Biochemist: The target is DNA gyrase subunit A from Nocardioides sp. 616, or a portion of it: MRDRDSEISASAQLQLARDELLVVEAVEAAASNAHGVLDVLLTSSDAESAVEALQEQFGLTQIQAHVVMDMQFRRVTQIERRKFRERCEALIERIRDIEAQTHRS

The starting design is a 75-residue minibinder: MKEEKNRLAEEIKRIVWDEMKGSDTRGEVLAALDEIVEYAKDGRELYFRAISQFLQLVDDEEMYERLLERVRKLI

Structure prediction before any mutation:
Amino acid sequence: MRDRDSEISASAQLQLARDELLVVEAVEAAASNAHGVLDVLLTSSDAESAVEALQEQFGLTQIQAHVVMDMQFRRVTQIERRKFRERCEALIERIRDIEAQTHRS
Amino acid sequence: MKEEKNRLAEEIKRIVWDEMKGSDTRGEVLAALDEIVEYAKDGRELYFRAISQFLQLVDDEEMYERLLERVRKLI
């Protein structure tokens, strides 16, 4: 209670980490299945249809489908895929650490 | 909605100009933001797509983290 400002800061840190994870998970998943993503794009009539198909076929949110639509091809190389996977793992650990600091589960 | 989105876009671009001074990729990030602003439905979509561009275009870890922190404060 006397650390109300610290608790609010921890809540803000958690929200930021969750926002970043939403993005990084989508990029990592798409890079790991680039053939499937490309198939969706090549068979869609336009960007809006592709966004819908990505949500349905990859279980992405609408925001995540847009993130995938914005990806650069250079991000699907082996080094970049490993970078994204490692960042996902780091963010998951970061969130776990923040949650542990605020209470026991 | 359009005014709130446009104000957010201007604030994000200001942060990019400030944090990415001297970076070879600043122009590319700003160009990506201009395209996103044109097509994004609202500020929420703009925000997530903007931080996605930071993730994909900004290699400097400290620069990337500062961009995320400052942009998050806008919302």

Where does it sit?

Structural biologist: Mainly against the target's helices, where Leu22, Val23, Val24, Val27, Ile63, Val67 and Phe84 offer a nonpolar surface. The site also includes the charged Asp19, Glu20, Asp70, Arg75 and Arg87, and a loop bearing Met71 and Gln72. All the structures and binding effects we discuss are computed, not measured.

Biochemist: In the binder, Glu45 rests against target Ile63 and His66, and Tyr64 hydrogen-bonds to target Glu20. Is p.Glu45Val with p.Tyr64Phe beneficial, detrimental or neutral?

Structural biologist: Strongly detrimental, the predictions say. Val45 only grazes His66, and Phe64 lies against Glu20 without a hydroxyl to bond with it. Either loss could be responsible.

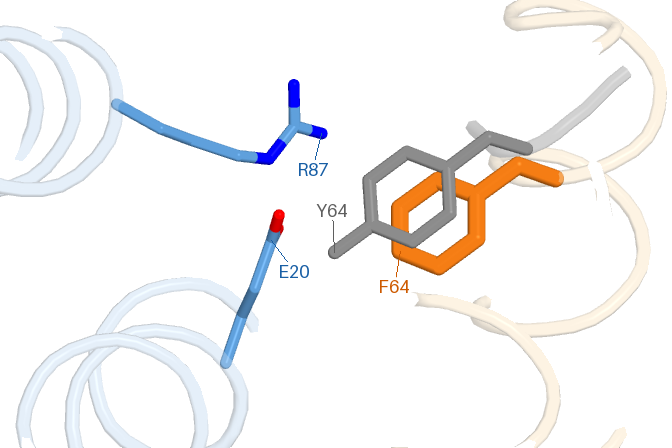
Binder p.Tyr64Phe, with the old side chain gray, the new one orange, and target Glu20 and Arg87 blue. These views use one predicted model apiece and draw its polar contacts as dashes; the text counts only contacts that most of the models share.

Biochemist: Binder Arg44 just brushes target Ile63. What does p.Arg44Ser do to affinity?

Structural biologist: It lowers predicted affinity sharply. The mutant cannot be placed reliably on the target, which such a faint original contact doesn't explain.

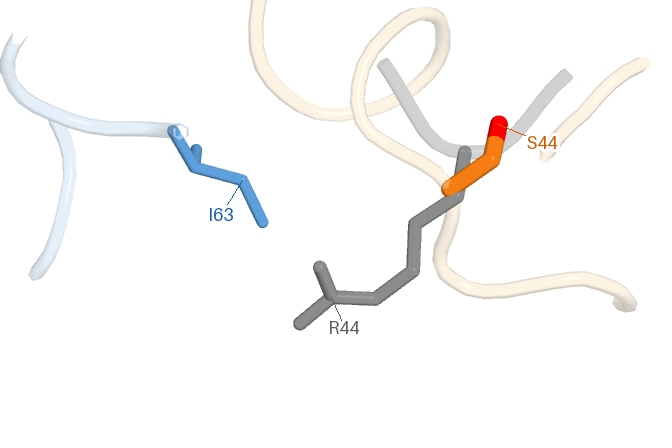
Binder p.Arg44Ser beside target Ile63.

Biochemist: Binder Lys41 hydrogen-bonds to target Gln62, and binder Ile51 lies against target Asp19 and Val23. Should p.Lys41Asn with p.Ile51Lys be avoided?

Structural biologist: Yes, computed binding drops steeply, and no dependable arrangement of the complex emerges. A charge beside nonpolar Val23 may be costly, but the two substitutions aren't separated.

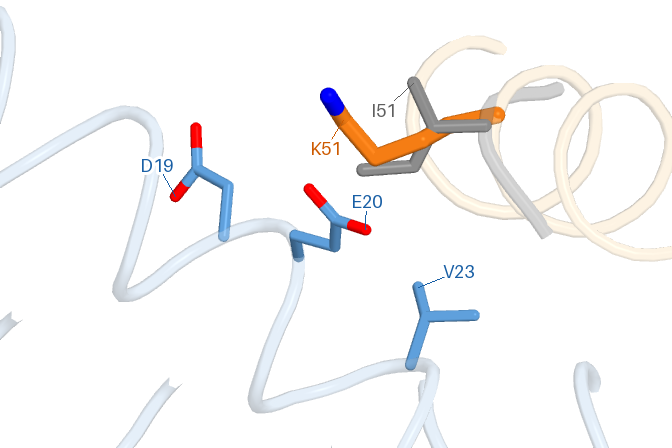
Binder p.Ile51Lys with target Asp19, Glu20 and Val23.

Biochemist: Gln56, on the binder's third helix, touches target Met71 and Arg75. It hydrogen-bonds to the backbone of target Gln72 and, through its own backbone, to Arg75. Would p.Gln56Met bind more weakly or more strongly?

Structural biologist: More strongly, by prediction, so it becomes the best design so far. Met56 fits against all three residues and keeps the backbone bond to Arg75. A flexible, nonpolar side chain probably suits Met71 and the hydrocarbon parts of its neighbors.

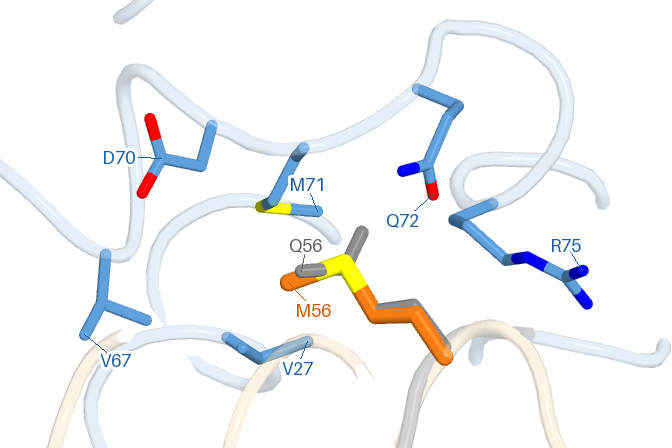
Binder p.Gln56Met among target Val27, Met71, Gln72 and Arg75.

Biochemist: On the same helix, Phe48 covers target Asp19, Leu22, Val23 and Ile63. How does p.Phe48Leu rank against the best design so far?

Structural biologist: Below it in predicted binding. Leucine no longer reaches Leu22, and binder Tyr47 loses its hydrogen bond to Asp19. The broad ring seems to fill this space better.

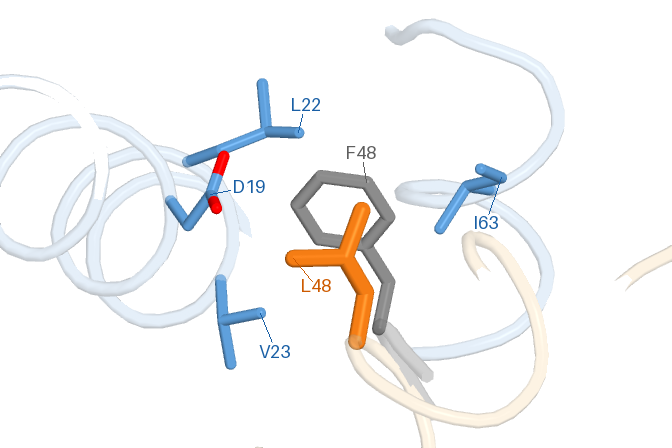
Binder p.Phe48Leu with target Asp19, Leu22, Val23 and Ile63.

Biochemist: Binder Met56 now nestles against target Met71, Gln72 and Arg75. Which label fits p.Met56Asp: beneficial, detrimental or neutral?

Structural biologist: Detrimental, as modelled. Aspartate forms a salt bridge with Arg75 and still touches Gln72, but gives up Met71. The charge pair apparently doesn't repay the lost nonpolar contact.

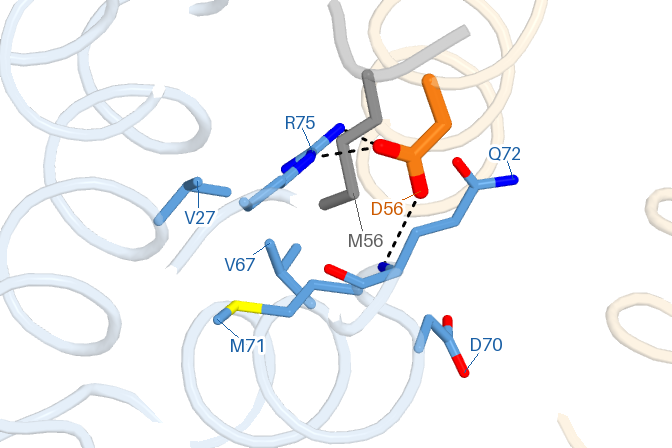
Binder p.Met56Asp near target Asp70, Met71, Gln72 and Arg75.

Biochemist: Arg72, on the binder's fourth helix, touches target Leu16 and forms a salt bridge with target Asp19. How does p.Arg72Gln affect affinity?

Structural biologist: Predicted affinity holds steady, and the mutant isn't kept. Glutamine retains Leu16 and loses the bridge, which may be worth little because water competes for both charges.

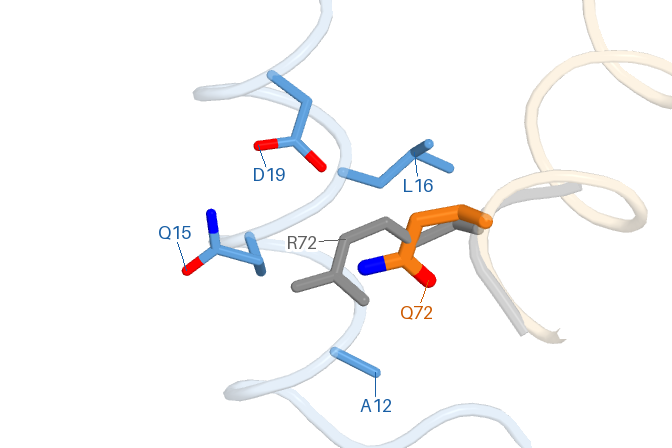
Binder p.Arg72Gln with target Ala12, Gln15, Leu16 and Asp19.

Biochemist: Binder Arg44 now leans on target Ile63, as does binder Phe48, which also spans target Asp19, Leu22 and Val23. Is p.Arg44Glu with p.Phe48Gly one to avoid?

Structural biologist: Yes, expected binding falls a long way. Neither new residue holds a lasting contact with the target. Removing the ring plausibly leaves a hollow, although the charge reversal could also contribute.

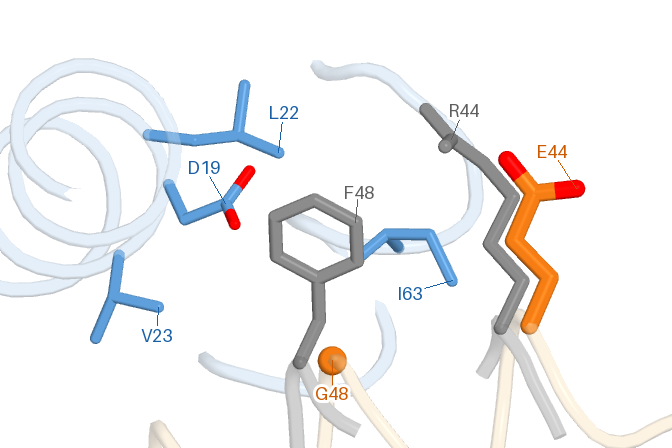
Binder p.Phe48Gly and p.Arg44Glu with target Asp19, Leu22, Val23 and Ile63.

Biochemist: Binder Leu57 skims target Gln72, Arg74 and Arg75, while binder Arg72 still meets target Leu16 and Asp19. Would p.Leu57Tyr with p.Arg72Gln be weaker or stronger?

Structural biologist: Stronger, the predictions suggest, and both join Met56 in the best design so far. Tyr57 settles against target Gln72, while the binder's own Gln72 keeps Leu16. Binder Met56 also reaches target Val27, and binder Asp59 pairs with target Arg75. Since p.Arg72Gln alone is neutral, the tyrosine probably drives the gain, perhaps by adjusting how its neighbors sit.

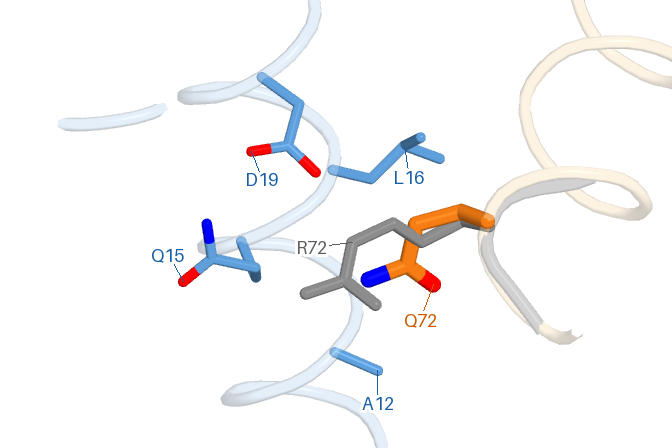
Binder p.Arg72Gln, one of the paired substitutions, near target Leu16 and Asp19.

Biochemist: Binder Glu3 has no stable target contact, and binder Glu65 pairs with target Arg87 while lying near the similarly charged target Glu20. Where does p.Glu3Ala with p.Glu65Asp rank?

Structural biologist: Level with the best design so far in computed binding, so neither is adopted. The shorter Asp65 keeps the salt bridge and no longer crowds Glu20, suggesting that repulsion is minor.

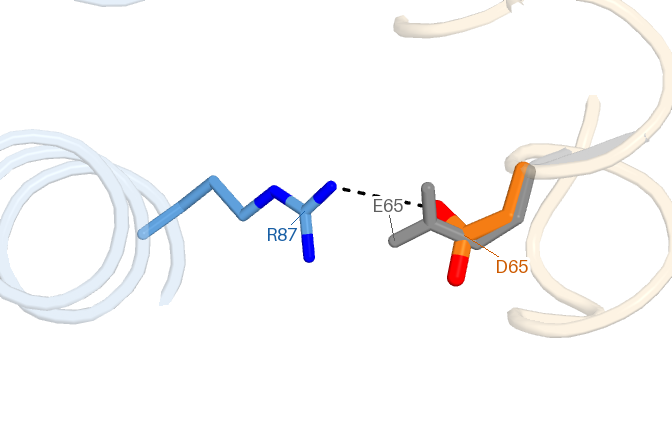
Binder p.Glu65Asp beside target Arg87.

Biochemist: Ile36, on the binder's second helix, hardly reaches target Asp70. Is p.Ile36His beneficial, detrimental or neutral?

Structural biologist: It is predicted to be detrimental. Histidine's contact with Asp70 is just as marginal, so the interface offers no explanation. The polar ring might disturb the binder's own packing.

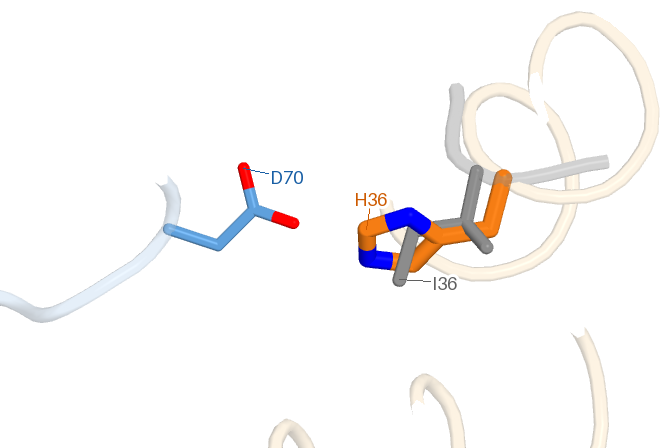
Binder p.Ile36His beside target Asp70.

Biochemist: Take Ile36 again, at the fringe of target Asp70, along with binder Leu55, seated on target Val24, Val27 and Phe84. What does p.Ile36Tyr with p.Leu55Met do to affinity?

Structural biologist: It greatly lowers modelled affinity. Tyr36 gains a hydrogen bond to Asp70, but Met55 moves over to target Glu20 and Val23, and binder Met56 loses target Met71. The disrupted nonpolar fit probably outweighs the new bond, and either substitution could cause it.

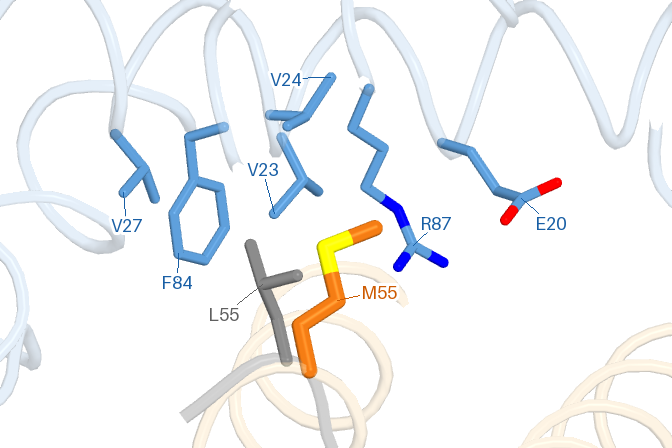
Binder p.Leu55Met among target Glu20, Val23, Val24, Val27 and Phe84.

Biochemist: Binder Val29 makes no persistent target contact, and Ile36 has only that glancing one with target Asp70. Should p.Val29Leu with p.Ile36Val be avoided?

Structural biologist: Not necessarily; it's predicted to be neutral, though it isn't carried forward. Neither position gains a contact, and both stay aliphatic, which may be why they're tolerated. Binder Tyr57 slips off target Gln72, so that contact alone is unlikely to explain the earlier gain.

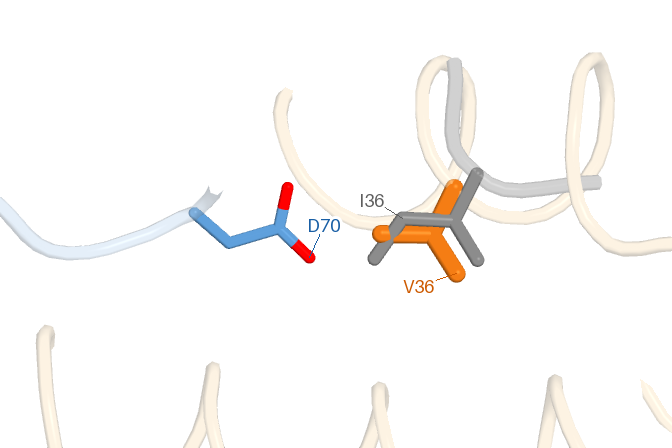
Binder p.Ile36Val beside target Asp70.

Biochemist: Arg49, on the binder's third helix, lies along target His66 and forms a salt bridge with target Asp70. Would p.Arg49Asn weaken or strengthen binding?

Structural biologist: Weaken it, according to the predictions. Asparagine only grazes target His66, Val67 and Asp70, and is presumably a poor stand-in for a long, positive side chain. Binder Tyr39 picks up His66 and Asp70, but apparently cannot compensate.

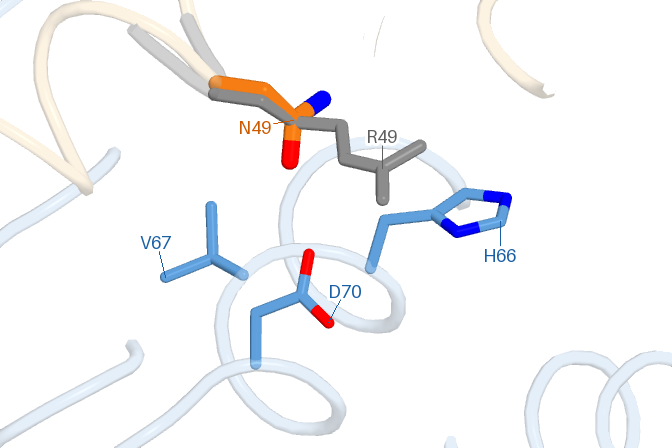
Binder p.Arg49Asn with target His66, Val67 and Asp70.

Biochemist: Binder Tyr47 hydrogen-bonds to target Asp19, and binder Leu55 contacts target Val24, Val27 and Phe84. How does p.Tyr47Thr with p.Leu55Asn rank?

Structural biologist: Far below the best design so far in predicted binding, with no trustworthy placement on the target. Threonine may be too short for Asp19, and asparagine too polar for the leucine's patch, but their shares are unknown.

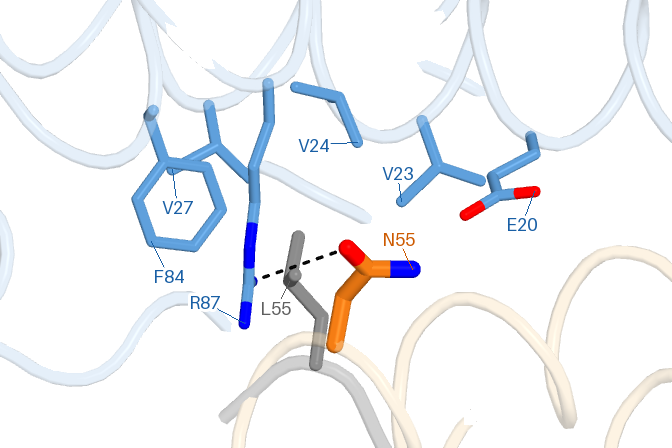
Binder p.Leu55Asn with target Val24, Val27 and Phe84.

Biochemist: Binder Glu45 touches target His66, and binder Met56 meets target Val27, Met71, Gln72 and Arg75. Would you label p.Glu45Leu with p.Met56Glu beneficial, detrimental or neutral?

Structural biologist: Highly detrimental, as computed. Leu45 adds target Ile63, while Glu56 forms a salt bridge with Arg75 but abandons Val27 and Met71. That echoes the aspartate mutant and suggests an acid fits poorly here, though replacing Glu45 may hurt too.

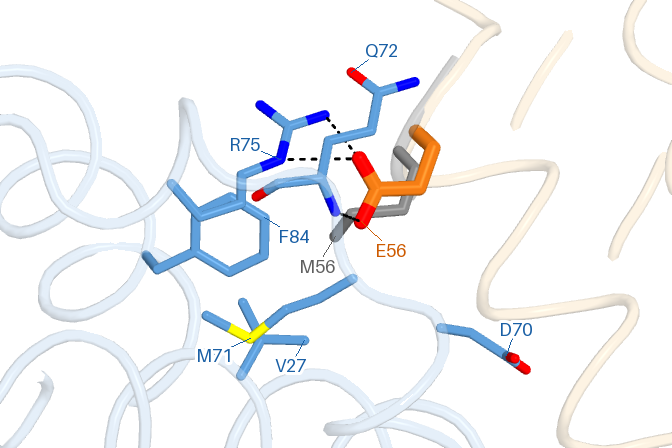
Binder p.Met56Glu among target Val27, Met71, Gln72 and Arg75.

Biochemist: Ile75, at the binder's C-terminus, lightly brushes target Asp19. What does p.Ile75Val do to affinity?

Structural biologist: Nothing meaningful is predicted, so isoleucine stays. Valine has no consistent target contact, and there was probably little to lose.

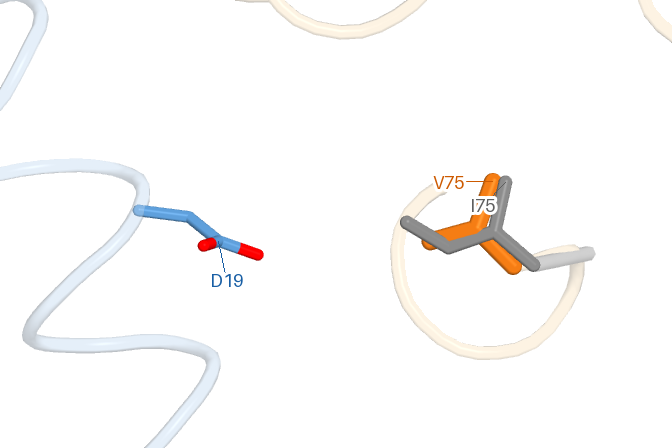
Binder p.Ile75Val beside target Asp19.

Biochemist: Which design comes out best overall?

Structural biologist: The one carrying p.Gln56Met, p.Leu57Tyr and p.Arg72Gln. Its interface is confidently modelled, and it is predicted to bind far better than the start: MKEEKNRLAEEIKRIVWDEMKGSDTRGEVLAALDEIVEYAKDGRELYFRAISQFLMYVDDEEMYERLLERVQKLI

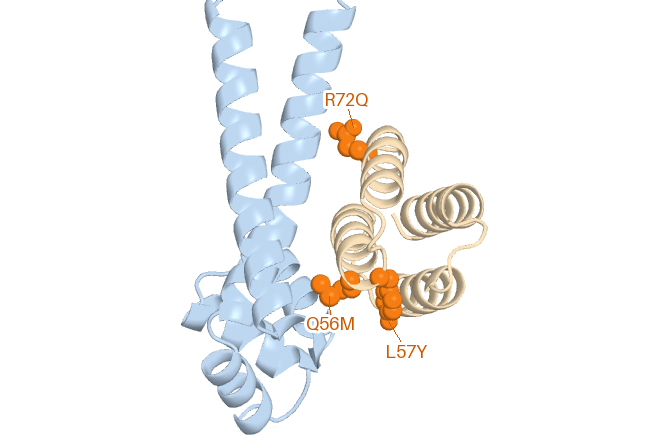
The final complex, with the target pale blue, the binder pale orange, and side chains that differ from the start as orange spheres.

Biochemist: So what does this target want from a binder?

Structural biologist: The predictions favor a closely fitted nonpolar face on the binder's third helix. That means an aromatic Phe48 spanning target Leu22, Val23 and Ile63, aliphatic Ile51 on target Val23, Leu55 on target Val24, Val27 and Phe84, and flexible Met56 reaching target Met71, with tyrosine next door at 57.

Around that face, they favor binder Arg49 paired with target Asp70, and keeping binder Arg44. They also support retaining binder Lys41 and Glu45, and Tyr47 and Tyr64 as hydrogen-bond donors to target Asp19 and Glu20, although that evidence, like the evidence for binder positions 51 and 55, comes only from paired substitutions. Binder positions 3, 29, 65, 72 and 75 tolerate the changes tried.

They disfavor shrinking binder residues 44, 48 or 49, putting a polar ring at 36, or putting an acid at 56. In these models, a new salt bridge or hydrogen bond doesn't make up for lost nonpolar packing.